Designing a minibinder against a Saccharibacteria ATP phosphoribosyltransferase domain protein

The target is an ATP phosphoribosyltransferase catalytic domain-containing protein from unclassified Candidatus Saccharibacteria, possibly a single domain of it. The site consists of a beta strand and the helices and loops around it.

Target sequence: MLPFLIDENADIGFMGSDAYTEIEYTAEGLQTRFEPLGIKIGEMILAAKSGRVARYRRLLDDKQSLVSPMVATKYPVGSARFARERRYDISIKEMISVEAAVIGGECELMFDIRESGQTLKDNKLVIVARAGRVELGGICKDMNAWRMPFDEFKDCFGYNGGET

Starting minibinder, 71 residues: PRVSDLEQLARYAYRARVEADGVRARIYVRLRPDDAGRLRPAEVFFKIPPEDRARAPTHLLAMVAALLAAP

Predicted complex (target, then binder):
Amino acid sequence: MLPFLIDENADIGFMGSDAYTEIEYTAEGLQTRFEPLGIKIGEMILAAKSGRVARYRRLLDDKQSLVSPMVATKYPVGSARFARERRYDISIKEMISVEAAVIGGECELMFDIRESGQTLKDNKLVIVARAGRVELGGICKDMNAWRMPFDEFKDCFGYNGGET
Amino acid sequence: PRVSDLEQLARYAYRARVEADGVRARIYVRLRPDDAGRLRPAEVFFKIPPEDRARAPTHLLAMVAALLAAP
């Protein structure tokens, strides 16, 4: 958990919705608000080694399977939520170096943000499933003080407001 | 916008004092690897002294654009 929630350490913050998901329970308990700004910065994905994708798509869709593939991720909350929503049976292993874990065989899958896709290409990793848009948002406790700056930010950069 | 100094507090985070067009702020930045494996800013939080709080939205937009703009 980051020590820099808005309360005592900051007046305003900016973060991706991927990172906000990880702290959402704590942030809501501190009456902190997250305002999506309409700027896509990436997409959450599950990925596997090239050549293994069809295997894991079938495995994850098979509700009778007793095998739970290991997913490397630095997003334990977001990956668990995604798995629950899709009814995927996975085991989550929290770590920072997720590509290395898949390449080296420690984990079968990784769950991470995809921006340009260059890291996946460079490591011969391919998307198994897409878990949703990541967008930049503003975070604060005093929305009245910061509403106008967030609205101006959306007007300048978030033309597609309301897009998921 | 200008950055006046930097401090590193942890391998994946730093704190700095910044100044842009007379607006001062303390920032806390979290880093994450980009697609090429380089550490880039992923989150930024601002504490602005009360006497400098008359920040212009343009200054914050420039700072955020410099720190968190899409790759």

Every structure and outcome here is a computed prediction, with no experimental check.

At the start, binder V44 and F46 form backbone hydrogen bonds with target D11, I12 and F14, pairing two strands. The binder's helix lies against target F14, W146 and F153, and binder R32 and R40 reach the acidic patch formed by target D18 and E115. Each step mutates the current lead, the best binder so far.

Step 1 is P57G, and its predicted binding outcome is a large loss against the starting design. Binder P57 sits in the helix without a stable target contact, and the glycine variant cannot be placed on the target reliably. Swapping a rigid residue for the most flexible one may unsettle the helix, but that is an inference. Proline stays.

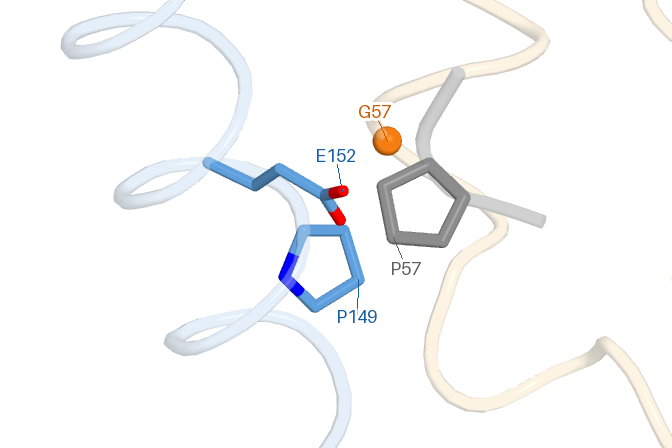
P57G near target P149 and E152, with the old side chain in gray, the new one in orange and target residues in blue. Here and below, any dashes link polar atoms that lie close in one sampled model; some don't hold up in repeat predictions, and the text doesn't count them.

Step 2, D35E+R53K+T58S, is predicted to bind more tightly and becomes the current lead. In a binder loop, D35 hydrogen bonds to target S116 but lies near the like charge of target E115. The longer E35 keeps a hydrogen bond to S116 and rests against it without that repulsion. In the helix, K53 keeps the salt bridge to target D11 but gives up target W146, and S58 loses a faint contact with target E152. Charge relief is a plausible cause, though no mutation is isolated here.

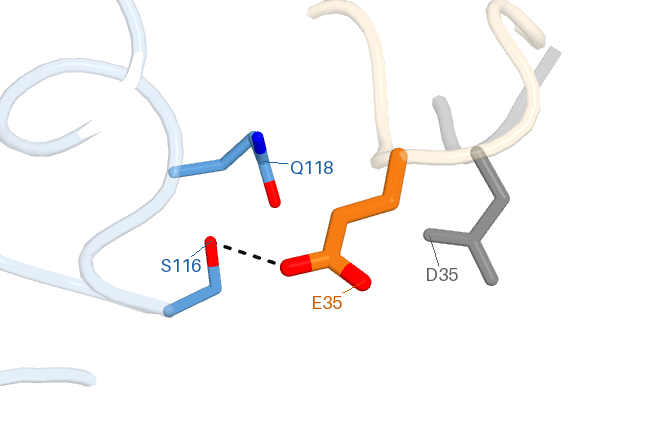
D35E beside target S116 and Q118, with the old binder laid onto the new pose.

After I48V in step 3, the predicted affinity is lower. Both versions of this binder loop residue hydrogen bond to target D11 through the backbone, but only isoleucine reaches target W146. The binder shifts, with its L61 finding new partners and its Y28 leaving target F4. Valine, one carbon smaller, may be too short to seat the loop. I48 is kept.

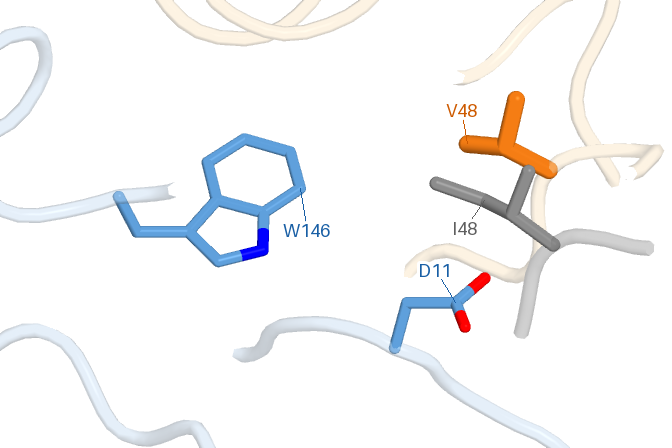
I48V with target D11 and W146.

For P71I in step 4, the computed outcome is positive for binding, and the mutation is carried forward. Neither residue makes a lasting target contact from this last position of the binder. Elsewhere, binder R32 regains a salt bridge to target E115. Any effect is presumably indirect, since the local contacts do not explain it.

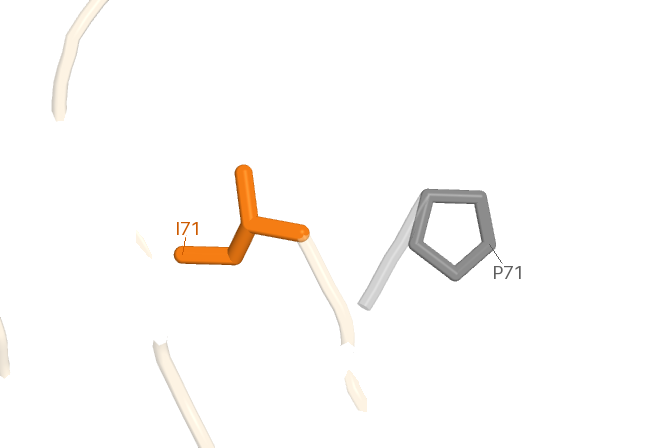
P71I, with no target residue close enough to be drawn.

V64F, step 5, is predicted to favor complex formation and joins the current lead. This position on the binder's helix rests against target F153 both before and after. With the partner unchanged, the likely explanation is that an aromatic ring covers this hydrophobic surface more fully than a small branched side chain does.

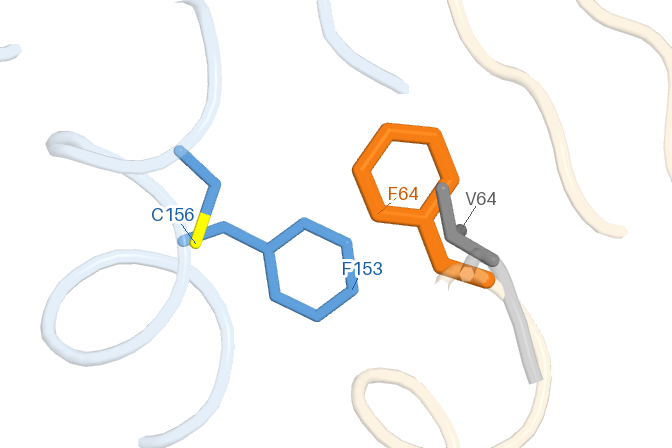
V64F with target F153 and C156.

Step 6 is Y28F, and the predicted outcome against the current lead is a wash. From its binder strand, either ring lies against target F4. The two differ only by a hydroxyl group, which appears to contribute little here. The current lead keeps Y28.

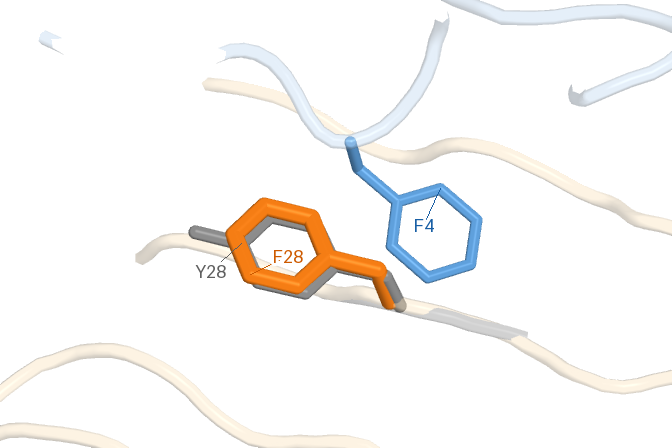
Y28F beside target F4.

Step 7, R32E, is expected to bind more loosely than the current lead. Binder R32, on the same strand as Y28, forms a salt bridge with target E115 and a hydrogen bond with target Y159. Glutamate loses both and puts a negative charge next to E115, probably turning attraction into repulsion. Binder F45 also loses target M15. The mutation is dropped.

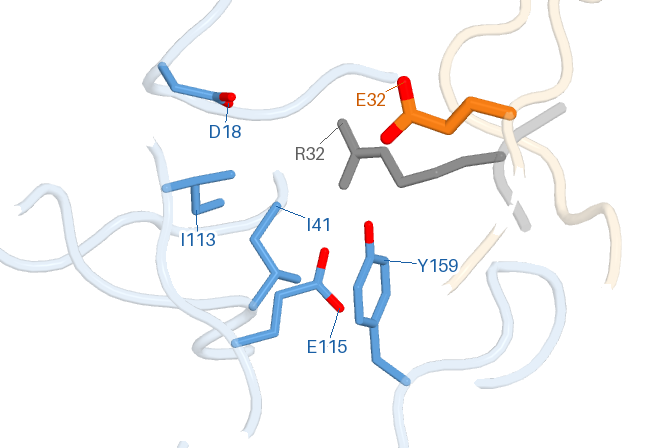
R32E among target D18, I41, I113, E115 and Y159.

After P41E in step 8, the modelled affinity is far lower. Binder P41, in the pairing strand, sits against target F157. Glutamate trades that nonpolar contact for a charge close to both target D18 and E115. The salt bridge from binder R32 to E115 and the hydrogen bond from binder E35 to target S116 also disappear, suggesting that repulsion disturbs this whole end of the interface. P41 remains.

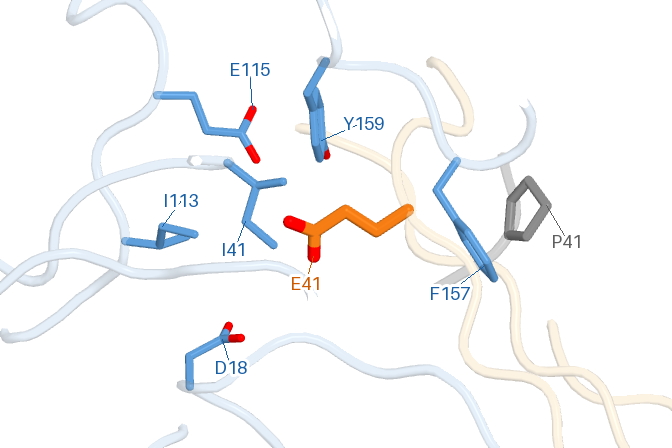
P41E near target D18, E115, F157 and Y159, with the old binder laid onto the new pose.

For L60F in step 9, the computed outcome is strongly negative for binding. From the binder's helix, L60 fits among target I12, W146, P149 and F153. Phenylalanine loses P149, while binder A56 and P57 part from target W146 and P149 respectively. The ring seems too bulky for this pocket and may lift the nearby turn of helix away. Leucine is retained.

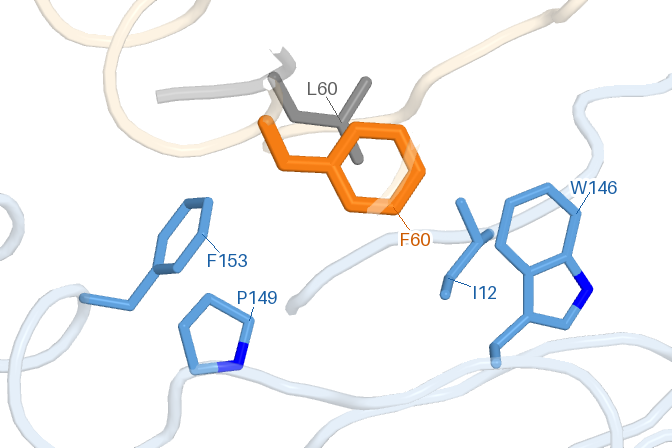
L60F among target I12, W146, P149 and F153.

K53R, step 10, is predicted to leave complex formation essentially unaffected. It restores the starting residue at this helix position, and either side chain forms the salt bridge with target D11. Both positive residues seem to serve, which suggests that R53K was not the main source of the gain in step 2. K53 stays.

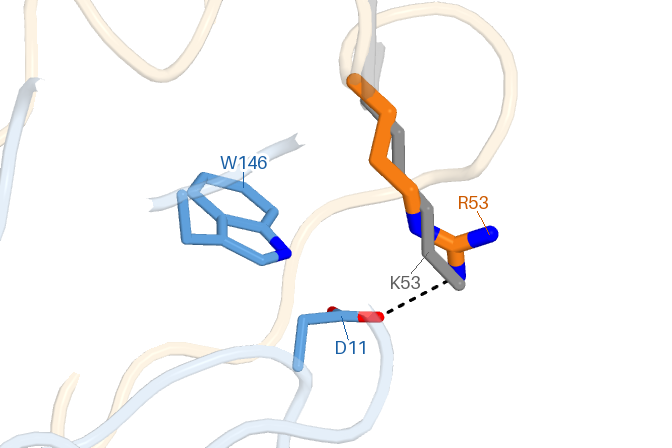
K53R with target D11 and W146.

Step 11 is Y28F+R32E+A62R, and the predicted outcome against the current lead is a loss. Binder F28 still meets target F4, and helix position 62 has no consistent target contact as either residue. Binder E32 again gives up the bonds to target E115 and Y159 and brings like charges together. Since Y28F alone is neutral and R32E alone is harmful, the charge reversal is the likeliest cause. None of the three is kept.

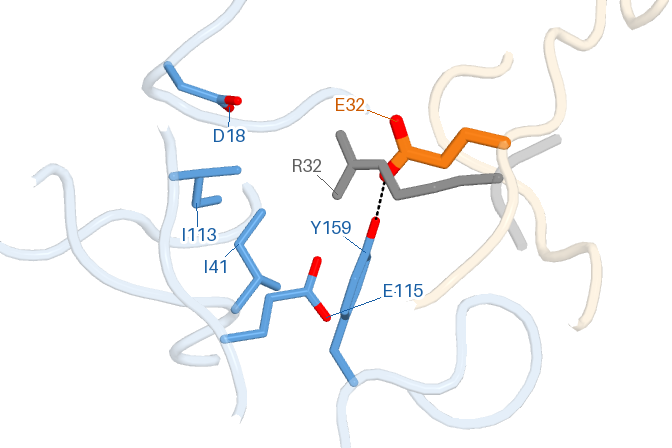
R32E in the triple mutant, with target D18, I41, I113, E115 and Y159.

Step 12, R26F, is expected to bind far more loosely than the current lead. Binder R26, a strand residue, only grazes target F4, and phenylalanine makes no lasting contact at all. The contacts do not explain so large a loss. Arginine may matter to the binder's own fold or surface charge, and it is retained.

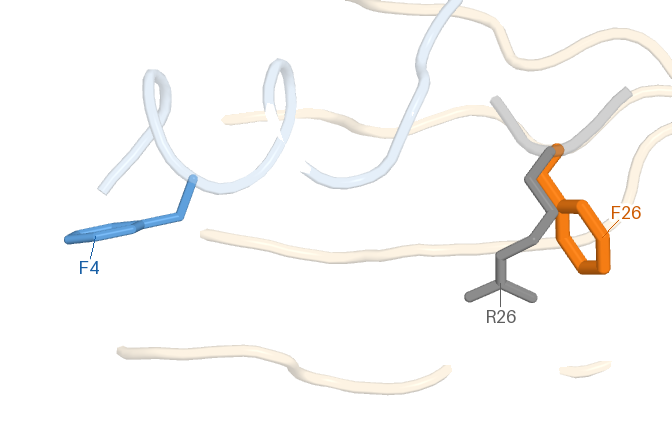
R26F near target F4.

After F64L in step 13, the predicted affinity is lower. Leucine still meets target F153 and adds target C156, but contacts rearrange elsewhere: among other changes, binder R40 loses target E115 and Y159, and binder P57 moves from target P149 to M148. Phenylalanine outperforms both valine and leucine at this helix position, which suggests a preference for a large aromatic side chain beside F153. F64 stays.

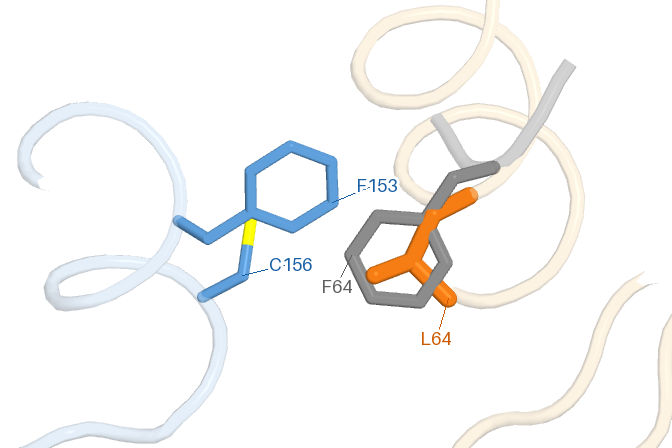
F64L with target F153 and C156.

For Y28M+K47Q+P57M in step 14, the computed outcome is strongly negative for binding. Binder M28 keeps the contact with target F4. In the pairing strand, K47 lies along target N9 and hydrogen bonds to its backbone, whereas Q47 only brushes target N9 and D11. In the helix, M57 keeps target W146 but exchanges P149 for M148. Binder R15, F46 and A56 also lose contacts. The blame cannot be assigned to one mutation, although both replacements of P57 accompany large losses. The set is discarded.

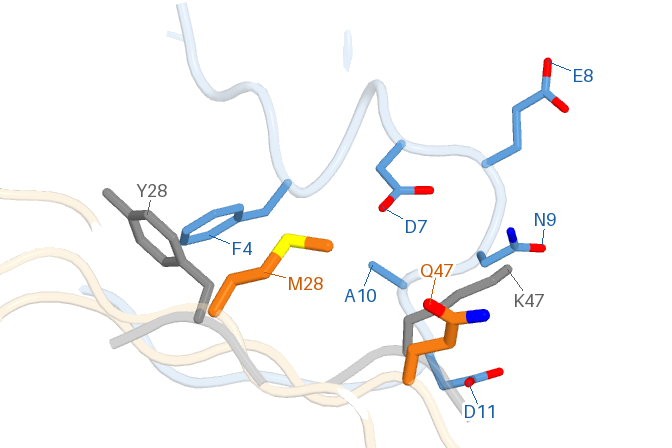
K47Q and Y28M with target F4, D7, E8, N9, A10 and D11.

R32W+E35N+A42W, step 15, is predicted to strongly disfavor complex formation. Binder W32 loses arginine's bonds to target E115 and Y159, and the shorter N35 loses glutamate's hold on target S116 and Q118. In the pairing strand, W42 only skims the target, as alanine does, despite its bulk. Binder R40 also leaves Y159. Losing this polar network plausibly explains the result, though the mutations are not separated. The current lead is unchanged.

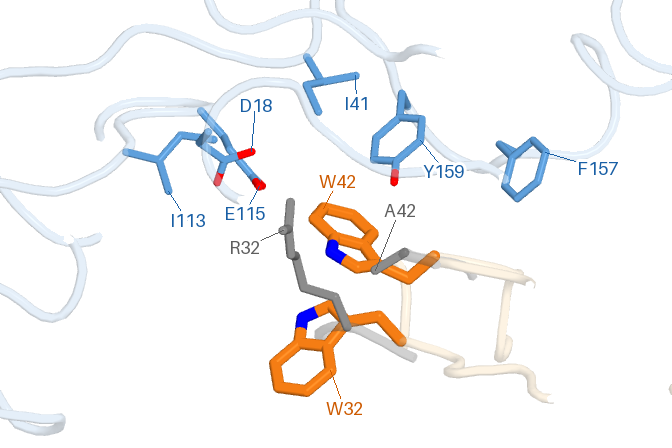
A42W and R32W near target D18, E115, F157 and Y159.

Step 16 is R26P+Y28F+F45L, and the predicted outcome is a large loss. Binder positions 26 and 28 both lose touch with target F4. In the pairing strand, F45 spans target F4, L5, A10, G13, M15 and I139, while L45 reaches only F4 and L5. Leucine probably underfills this pocket, and proline, lacking a backbone amide hydrogen, may disrupt the binder's sheet. Either could be responsible, whereas Y28F alone is neutral. All three are dropped.

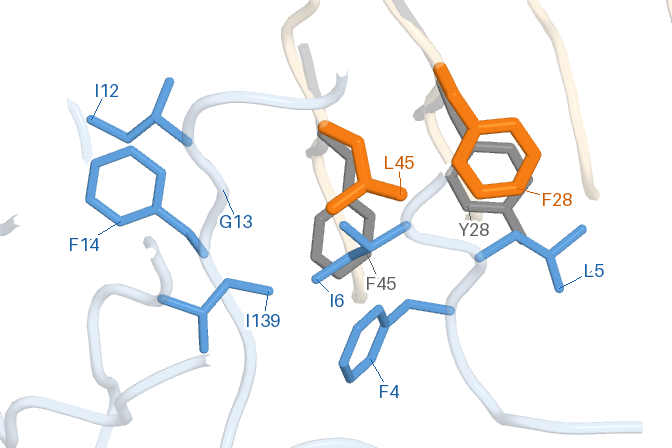
F45L and Y28F with target F4, L5, I6, I12, G13, F14 and I139.

Step 17, R26M+R40Q+E43Q, is expected to bind more loosely than the current lead. Binder M26 loses the light contact with target F4. In the pairing strand, Q40 merely rests against target G158, where arginine hydrogen bonds to that residue's backbone, forms a salt bridge with target E115 and lies against target Y159. Binder Q43 keeps target M15 and adds P3. The lost salt bridge is a plausible cause, but step 12 shows that replacing R26 can be costly by itself. The set is not adopted.

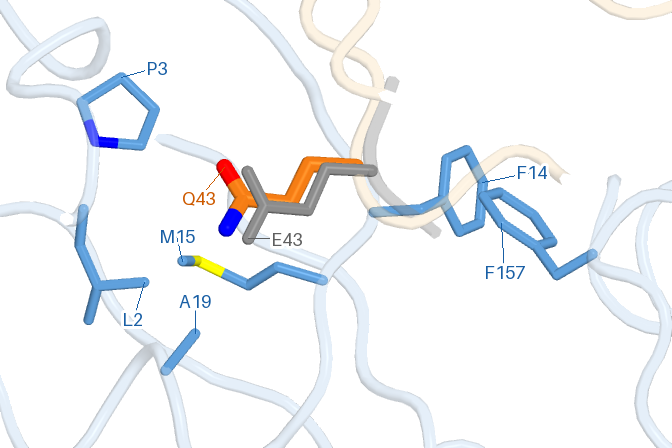
E43Q with target L2, P3, F14, M15, A19 and F157.

The best design overall is the lead from step 5, carrying D35E+R53K+T58S+V64F+P71I. It is predicted to bind far better than the starting design, and its interface is modelled with confidence.

Final sequence: PRVSDLEQLARYAYRARVEADGVRARIYVRLRPDEAGRLRPAEVFFKIPPEDKARAPSHLLAMFAALLAAI

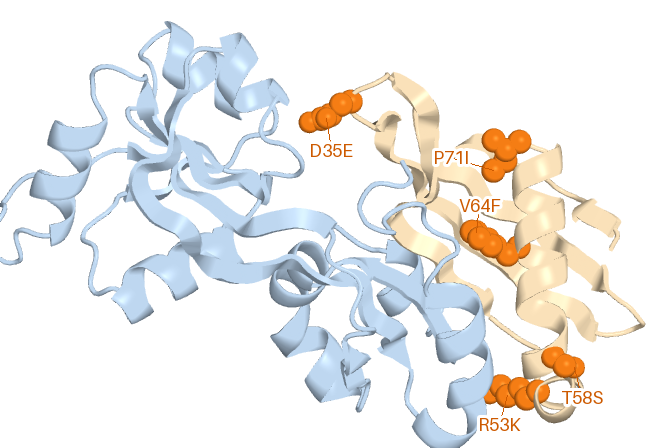
The final complex, with the target in pale blue, the binder in pale orange and the side chains that differ from the start as orange spheres.

The predictions favor a binder that pairs its backbone with target D11, I12 and F14 through V44, F46 and I48, with well-fitted hydrophobic side chains around that strand. On the binder, that means isoleucine over valine at 48, leucine over phenylalanine at 60, and phenylalanine at 64 against target F153. Binder F45 fills a broad pocket and appears worth keeping, though it is never changed alone. Either tyrosine or phenylalanine serves at binder position 28, against target F4.

Around this core, the predictions favor positive charge facing the target's acids: binder R32 and R40 toward target E115, and lysine or arginine at binder position 53 toward target D11. Binder E35 appears to suit the target's S116 and Q118, though the support for it and for R40 comes from combined mutations. The predictions disfavor acidic residues at binder positions 32 and 41, and they argue against replacing binder P57 or R26, which seem to matter more than their contacts suggest.